Student: How does a small binder grip a site that mixes an exposed strand edge and nonpolar patches with charges of both signs? The target is a PPC domain-containing protein from Peptacetobacter.

Target sequence: MEYIKSGNTIAVRIDYDEEVMEKLTELCKKENITSAAVSGIGATKLAELGLYNIETKEYKVTSYTGLYEVGSFMGNITQKDGEPYLHMHITIGDPEKNEVHSGHLNKAVIGATSEIFVTVFDKKIGRQLDEKTGINIFEFEK

Starting minibinder: QVEYTFNMSTPEGQEQYLEYYAEMYGMTEEEARALDDPDTPLGRLYASRMEAAVGAAAWRLRRRR

Structure prediction before any mutation:
Amino acid sequence: MEYIKSGNTIAVRIDYDEEVMEKLTELCKKENITSAAVSGIGATKLAELGLYNIETKEYKVTSYTGLYEVGSFMGNITQKDGEPYLHMHITIGDPEKNEVHSGHLNKAVIGATSEIFVTVFDKKIGRQLDEKTGINIFEFEK
Amino acid sequence: QVEYTFNMSTPEGQEQYLEYYAEMYGMTEEEARALDDPDTPLGRLYASRMEAAVGAAAWRLRRRR
């Protein structure tokens, strides 16, 4: 992984065989990122996507091996209990198989390169439990 | 393409997913033990990933009771 910072924006290249979630966590710690938007593109050789069924409480995990085009890495970095809280979604495609898959990003191993921008937000965004959904939603400090 | 389904409403399902997660990341036995310990950096990281993926209420029941 290599990156360059300019103003509140970090341009990041996560390289072949590197795992995206691990490297984004490493970046958060190195640059002391508290809140940010994350977006990018790339190609994966392994992508693991999750789907949680809130009614059945079942978590379905699907692994896609082989070279897939990443149409989007999309997500954010926030804070919970003093730790980075990464919430990322991914869309991958294989035009030869006419496939597109989208979901919660568990793991993405880069199969060529990835090109990611992290836009740091100058205020802290936390997480709070929403009792109606059971999901940690954004918490804004006043 | 390989697909698995885990029942996150039970301690057994959450334990099965933790074992799967440790295998998916190629963790050592020491790392896998840390993953299950919320007082370690790896355990806190794992908890944050799971709360983002499966909702905090289901995860909180496992970790807080």

Tutor: It has to match hydrogen-bonding groups and cover nonpolar surface without leaving buried charges unpaired. Every structure and binding outcome here comes from computational prediction, and none is measured.

Student: Take Y4M+Y20I+A57S. In the binder, Y4 pairs its backbone with target V61, Y20 lies against target E48 and V61 and hydrogen-bonds to the glutamate, and A57 grazes target G134.

Tutor: Predicted binding is reduced, so the starting design remains the baseline. No reliable pose emerges. Isoleucine cannot make the tyrosine's hydrogen bond, which may contribute.

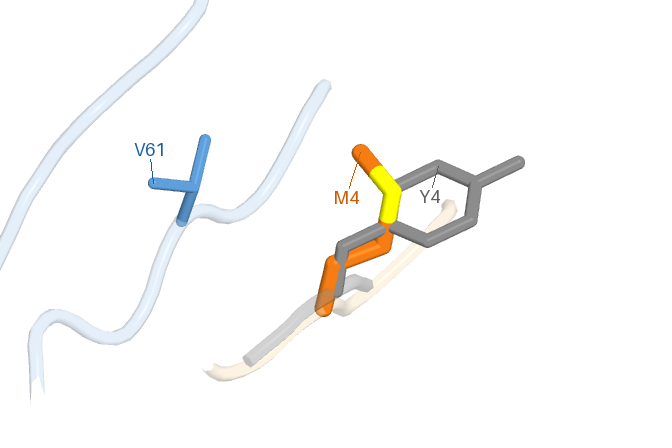
Y4M is shown with target V61, the old side chain in gray, the new in orange and the target in blue. Only one of the repeated predictions is pictured each time, with dashes for its possible hydrogen bonds; only those that persist from model to model count as bonds in the text.

Student: What about Y17Q+Y20F+R49K+A57I? Besides the contacts at 20 and 57, this involves Y17, which rests on target Y59 and hydrogen-bonds to target N106, and R49, which hydrogen-bonds to the target's T25 and M21 backbone.

Tutor: Predicted binding is greatly reduced, and the binder cannot be placed with confidence. Three hydrogen-bonding side chains change together, so the blame may be shared.

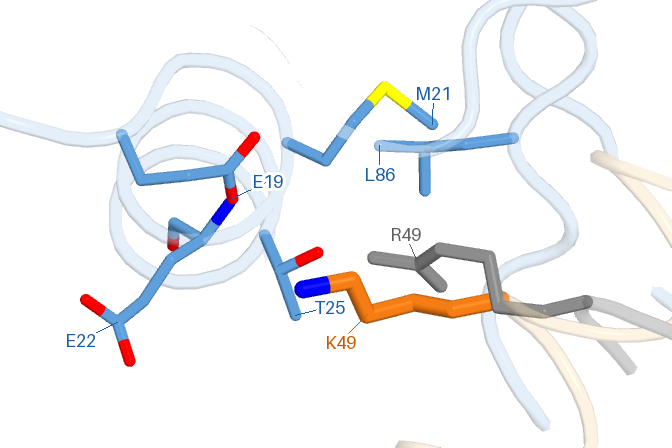
R49K is shown with target E19, M21, E22, T25 and L86.

Student: And Y4I+S9W+Y17V+L45N? Y4 and Y17 have the partners described, S9 touches target K57, and L45 brushes target T25.

Tutor: Here too, predicted binding is sharply reduced, with no dependable pose. Losing the ring and hydroxyl at 17 is one plausible cause, and added bulk at 9 is another.

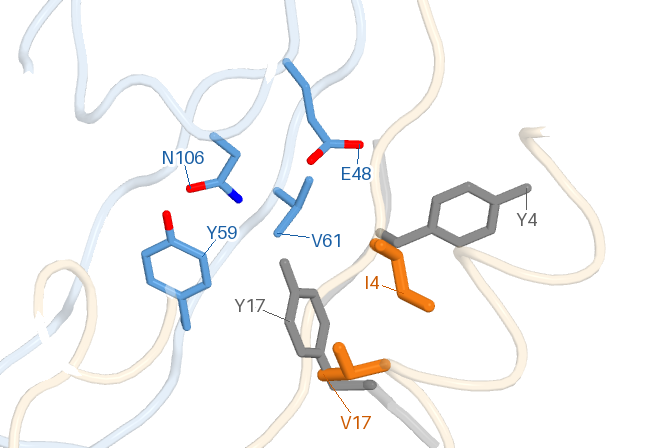
Y4I+Y17V appears with target E48, Y59, V61 and N106.

Student: How does Y4L+Y20H+S48R+A56P fare? Y4 and Y20 meet target V61 and E48, S48 skims target P84 and Y85, and A56 shares a backbone hydrogen bond with target G134.

Tutor: Predicted binding is improved, and this candidate becomes the baseline. L4 keeps the backbone pairing, and H20 still hydrogen-bonds to target E48. R48 adds a salt bridge to target E83 and a hydrogen bond to the target's P84 backbone. P56 gives up its backbone bond but nestles against target L129, I135 and N136. These gains probably outweigh the losses, which include binder E3's hydrogen bond to target T62.

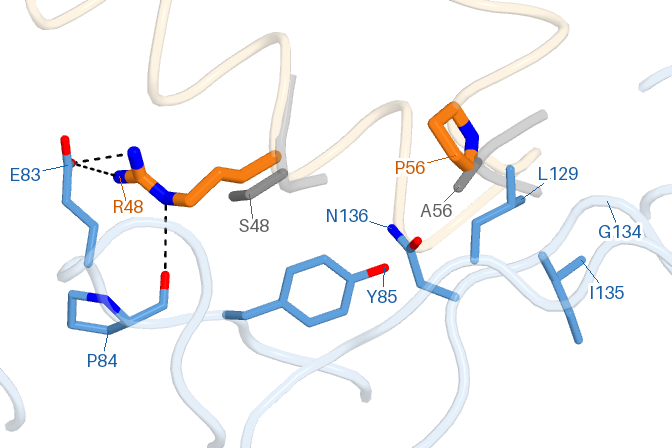
A56P+S48R appears with target E83, P84, Y85, L129, G134, I135 and N136.

Student: Consider F6Q+M24Q+R49T. F6 pairs with the target's Y59 backbone and covers its V61, M24 lies against target E48 and K107, and R49 holds target M21 and T25.

Tutor: Predicted binding is greatly reduced, leaving the pose uncertain. Two nonpolar side chains turn polar and threonine lacks arginine's reach, any of which could matter.

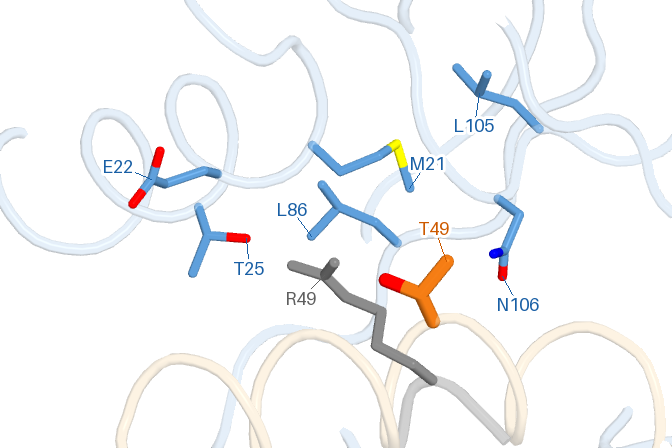
R49T is shown with target M21, E22, T25, L86, L105 and N106.

Student: What happens with V2T+Y25N+A57E? V2 pairs with the target's S63 backbone, Y25 leans on target E22 and K107, and A57 grazes target G134.

Tutor: This gives improved predicted binding, and all three substitutions carry forward. T2 keeps the pairing, N25 hydrogen-bonds to target K107, and E57 just reaches target L129, though binder V54 loses a backbone hydrogen bond to target Y52. Threonine suits exposed strands and asparagine offers lysine a polar partner, so either may help.

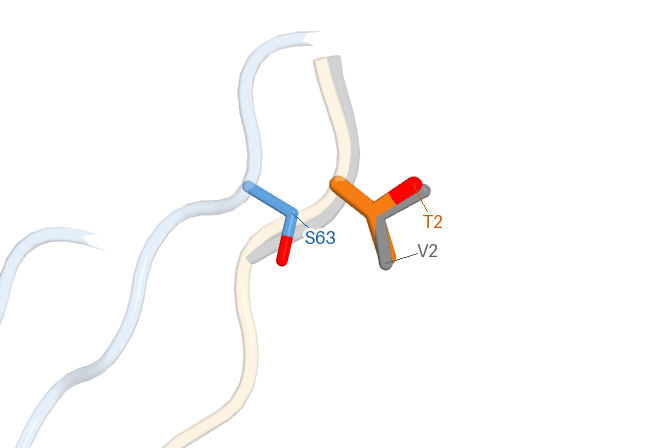
V2T is shown beside target S63.

Student: Then E3K+F6Y+Y17F+N25E? E3 forms a salt bridge with target K60, F6 and Y17 meet target Y59, and N25 bonds to target K107.

Tutor: Predicted binding is reduced. Y6 keeps the old contacts and E25 gains a salt bridge to target K107, but K3 merely touches target T62. F17 covers target Y59 and V61 without the bond to target N106. The polar links lost at 3 and 17 may outweigh the gain.

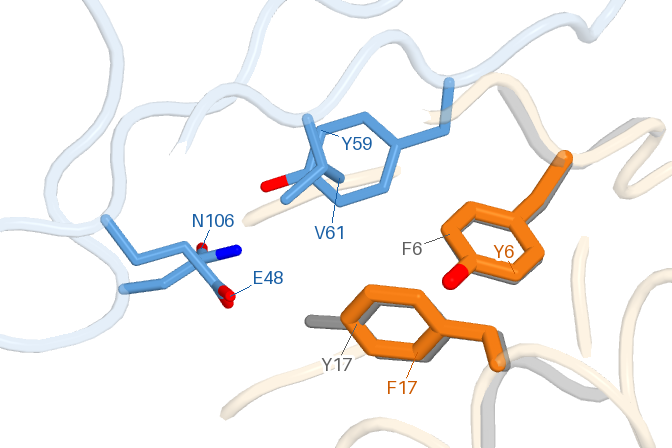
F6Y+Y17F appears with target E48, Y59, V61 and N106.

Student: What of A52L+V54K+A58S? A52 sits against target Y85 and bonds to it through the backbone, V54 contacts target Y52 and Y59, and A58 brushes target Y52.

Tutor: The result is reduced predicted binding. The pose shifts: L52 and K54 make only glancing contacts, S58 bonds to the target's G134 backbone, and binder T2 pairs with target T65 instead of S63. Bulk and charge probably fit poorly among these tyrosines.

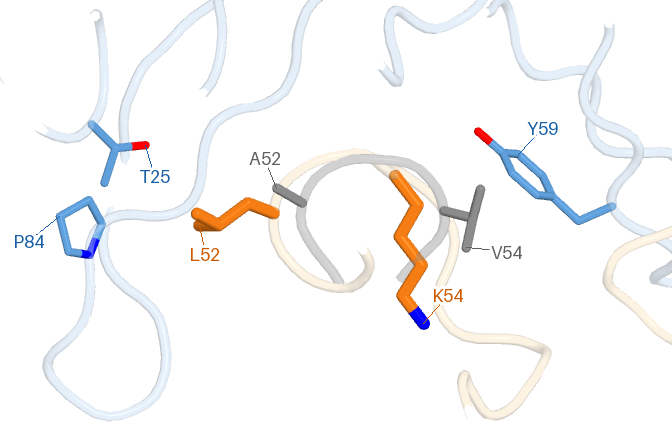
A52L+V54K appears with target T25, Y59 and P84, the old binder overlaid on the new pose.

Student: And R48P+V54I+G55E+E57D? R48 bridges to target E83, V54 meets those same tyrosines, G55 skims target G134 and I135, and E57 grazes target L129.

Tutor: Predicted binding is strongly reduced, without a trustworthy pose. Proline removes the salt bridge and may disrupt the helix, while the loop may need glycine's flexibility at 55.

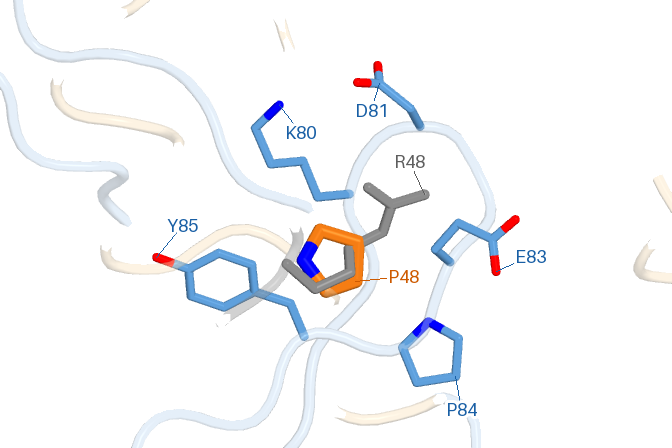
R48P is shown with target K80, D81, E83, P84 and Y85.

Student: How about T5I+F6N+R44T? T5 touches target E58, F6 covers target V61, and R44 forms a salt bridge with target E83.

Tutor: Again predicted binding is greatly reduced and the placement is unresolved. As with F6Q, an amide replaces the ring, hinting that the ring matters, although neither candidate isolates it.

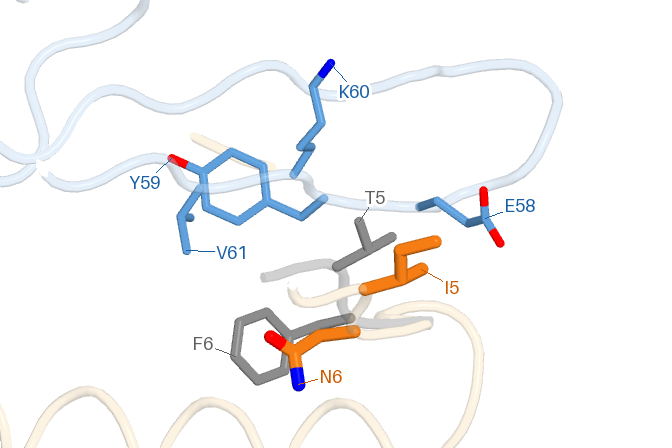
F6N+T5I is overlaid on the earlier pose with target E58, Y59, K60 and V61.

Student: What does Q1F+Y17W+R44E do? Q1 lies on target T62 and Y64, Y17 bonds to target N106, and R44 pairs with target E83.

Tutor: Predicted binding is reduced. F1 keeps its neighbors, and W17 covers target Y59 and V61 but lacks the hydrogen bond. E44 puts negative charge beside target E83, and binder R48 loses its salt bridge there too, so repulsion is a likely contributor.

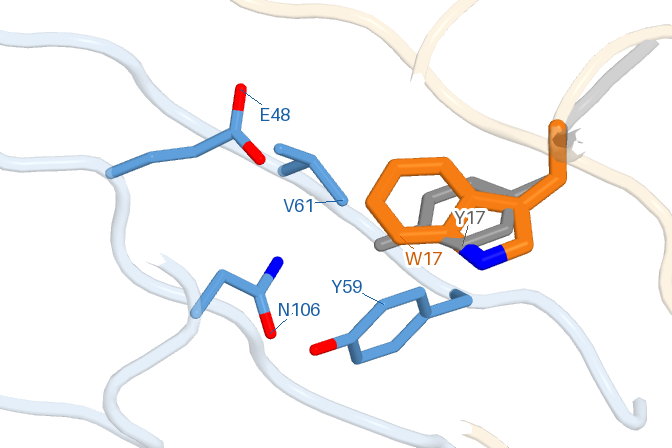
Y17W is shown with target E48, Y59, V61 and N106.

Student: Take N25Y+R48K+E57W, where the old residues contact target K107, E83 and, faintly, L129.

Tutor: For this candidate, predicted binding is greatly reduced. Y25 rests on target E19 and K107 without the hydrogen bond, K48 lies along target K80, E83 and Y85 without a salt bridge, and W57 finds no stable partner. Packing apparently fails to replace those polar links.

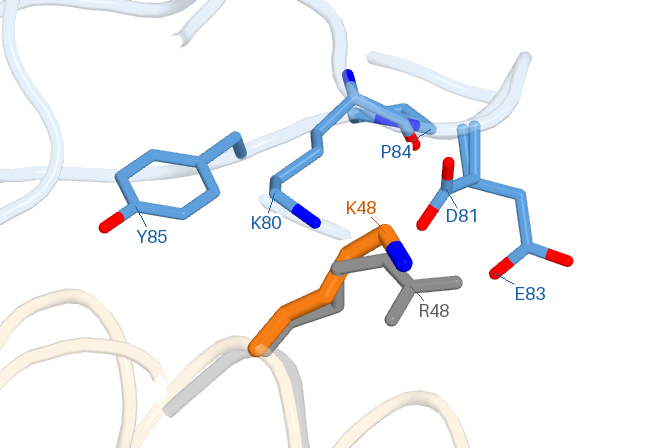
R48K is shown with target K80, D81, E83, P84 and Y85.

Student: And N7E+M24E+L45E? N7 skims target T56, K57 and E58. M24 lies on target E48, its backbone bonded to target K107, and L45 has no lasting target contact.

Tutor: Predicted binding is sharply reduced, and no pose is convincing. Glutamates near target E48 and E58 may be repelled, and losing L45 could unsettle the binder's own fold.

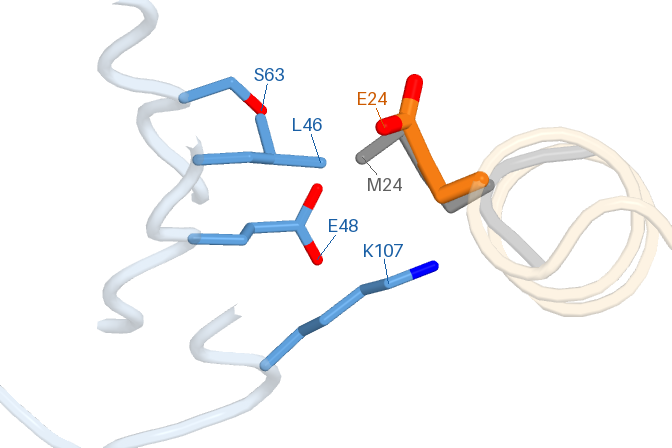
M24E is overlaid on the earlier pose with target L46, E48, S63 and K107.

Student: What about Q1V+Q14H+T28S? Q1 touches target T62 and Y64, while the other two make no consistent target contact.

Tutor: Predicted binding is improved, making this the baseline. V1 rests on target Y64, and H14 and S28 still lack target partners. Elsewhere, binder V54 regains its backbone bond to target Y52, and binder E57 forms a salt bridge with target K57. Contacts at the substituted positions do not explain the gain.

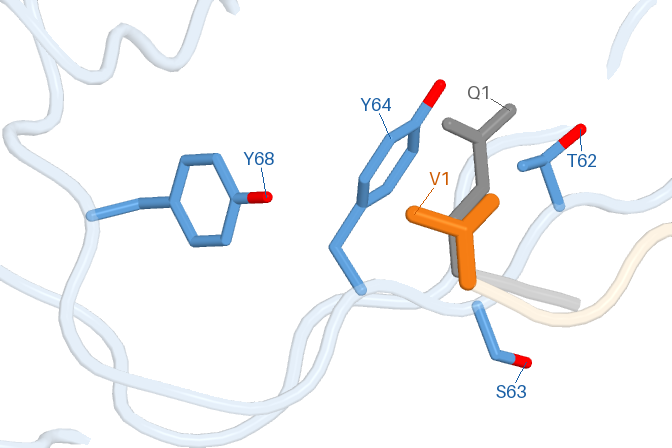
Q1V is shown with target T62, S63, Y64 and Y68.

Student: How does E3S+R48A+R49L+L61F compare? E3 bridges to target K60, R48 now only brushes the area around target E83, R49 bonds to target M21 and T25, and L61 touches target K57.

Tutor: It shows greatly reduced predicted binding. S3 hydrogen-bonds to target T62 and F61 stays against target K57, but A48 and L49 scarcely reach the target. Losing R49's hydrogen bonds and E3's salt bridge is the likely cost.

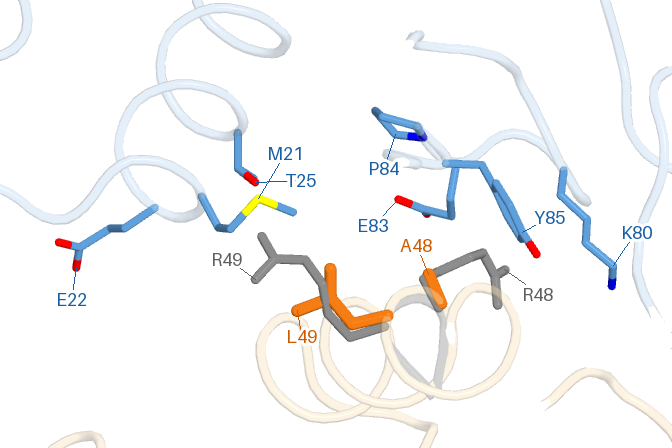
R48A+R49L appears with target M21, E22, T25, K80, E83, P84 and Y85.

Student: And V1F+M8Y+G55T? V1 contacts target Y64, M8 pairs with the target's K57 backbone and lies on its Y59, and G55 skims target G134, I135 and N136.

Tutor: Predicted binding is greatly reduced, with no reliable placement. F1 is accommodated in an earlier candidate, so suspicion falls more on the ring at 8 or the loss of glycine.

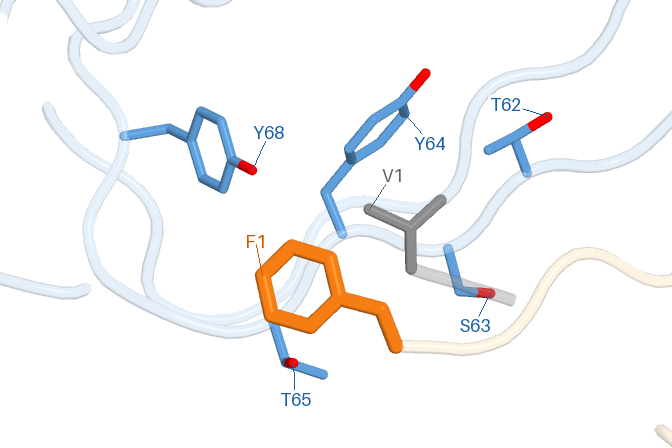
V1F is overlaid on the earlier pose with target T62, S63, Y64, T65 and Y68.

Student: Which design is best overall?

Tutor: It carries Q1V+V2T+Y4L+Q14H+Y20H+Y25N+T28S+S48R+A56P+A57E. Its predicted binding is greatly improved over the start, and its interface is modelled with confidence.

Final sequence: VTELTFNMSTPEGHEQYLEHYAEMNGMSEEEARALDDPDTPLGRLYARRMEAAVGPEAWRLRRRR

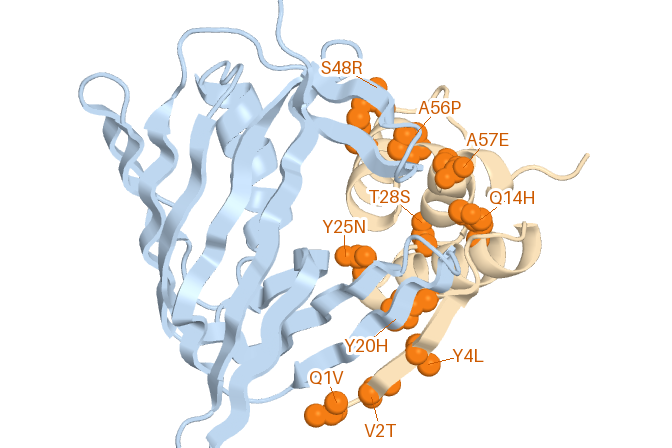
The final complex shows the target in pale blue and the binder in pale orange, with side chains that differ from the start as orange spheres.

Student: So what does this target want from a binder?

Tutor: Substitutions always come in groups here, so preferences at single positions are inferences. The predictions favor backbone pairing from binder positions 2, 4, 6 and 8 to target S63, V61, Y59 and K57, supported by an aromatic ring at 6 and glutamate at 3 facing target K60. They favor tyrosine at 17, which both covers target Y59 and bonds to target N106, methionine at 24, and hydrogen-bonding side chains at 20 and 25 for target E48 and K107.

Further along the binder, they favor arginine at 49 reaching target M21 and T25, and arginines at 44 and 48 near target E83, though the contact from 48 is less consistent. Binder E51, never varied, pairs with target K80. Compact nonpolar residues at 52 to 54, glycine at 55 and proline at 56 suit the target's tyrosines and the patch around its I135, while glutamate at 57 meets target K57.

The predictions disfavor acids facing target E48 or E83, amides at 6, shorter side chains at 49, proline at 48 within the helix, and added bulk or charge across binder positions 52 to 55.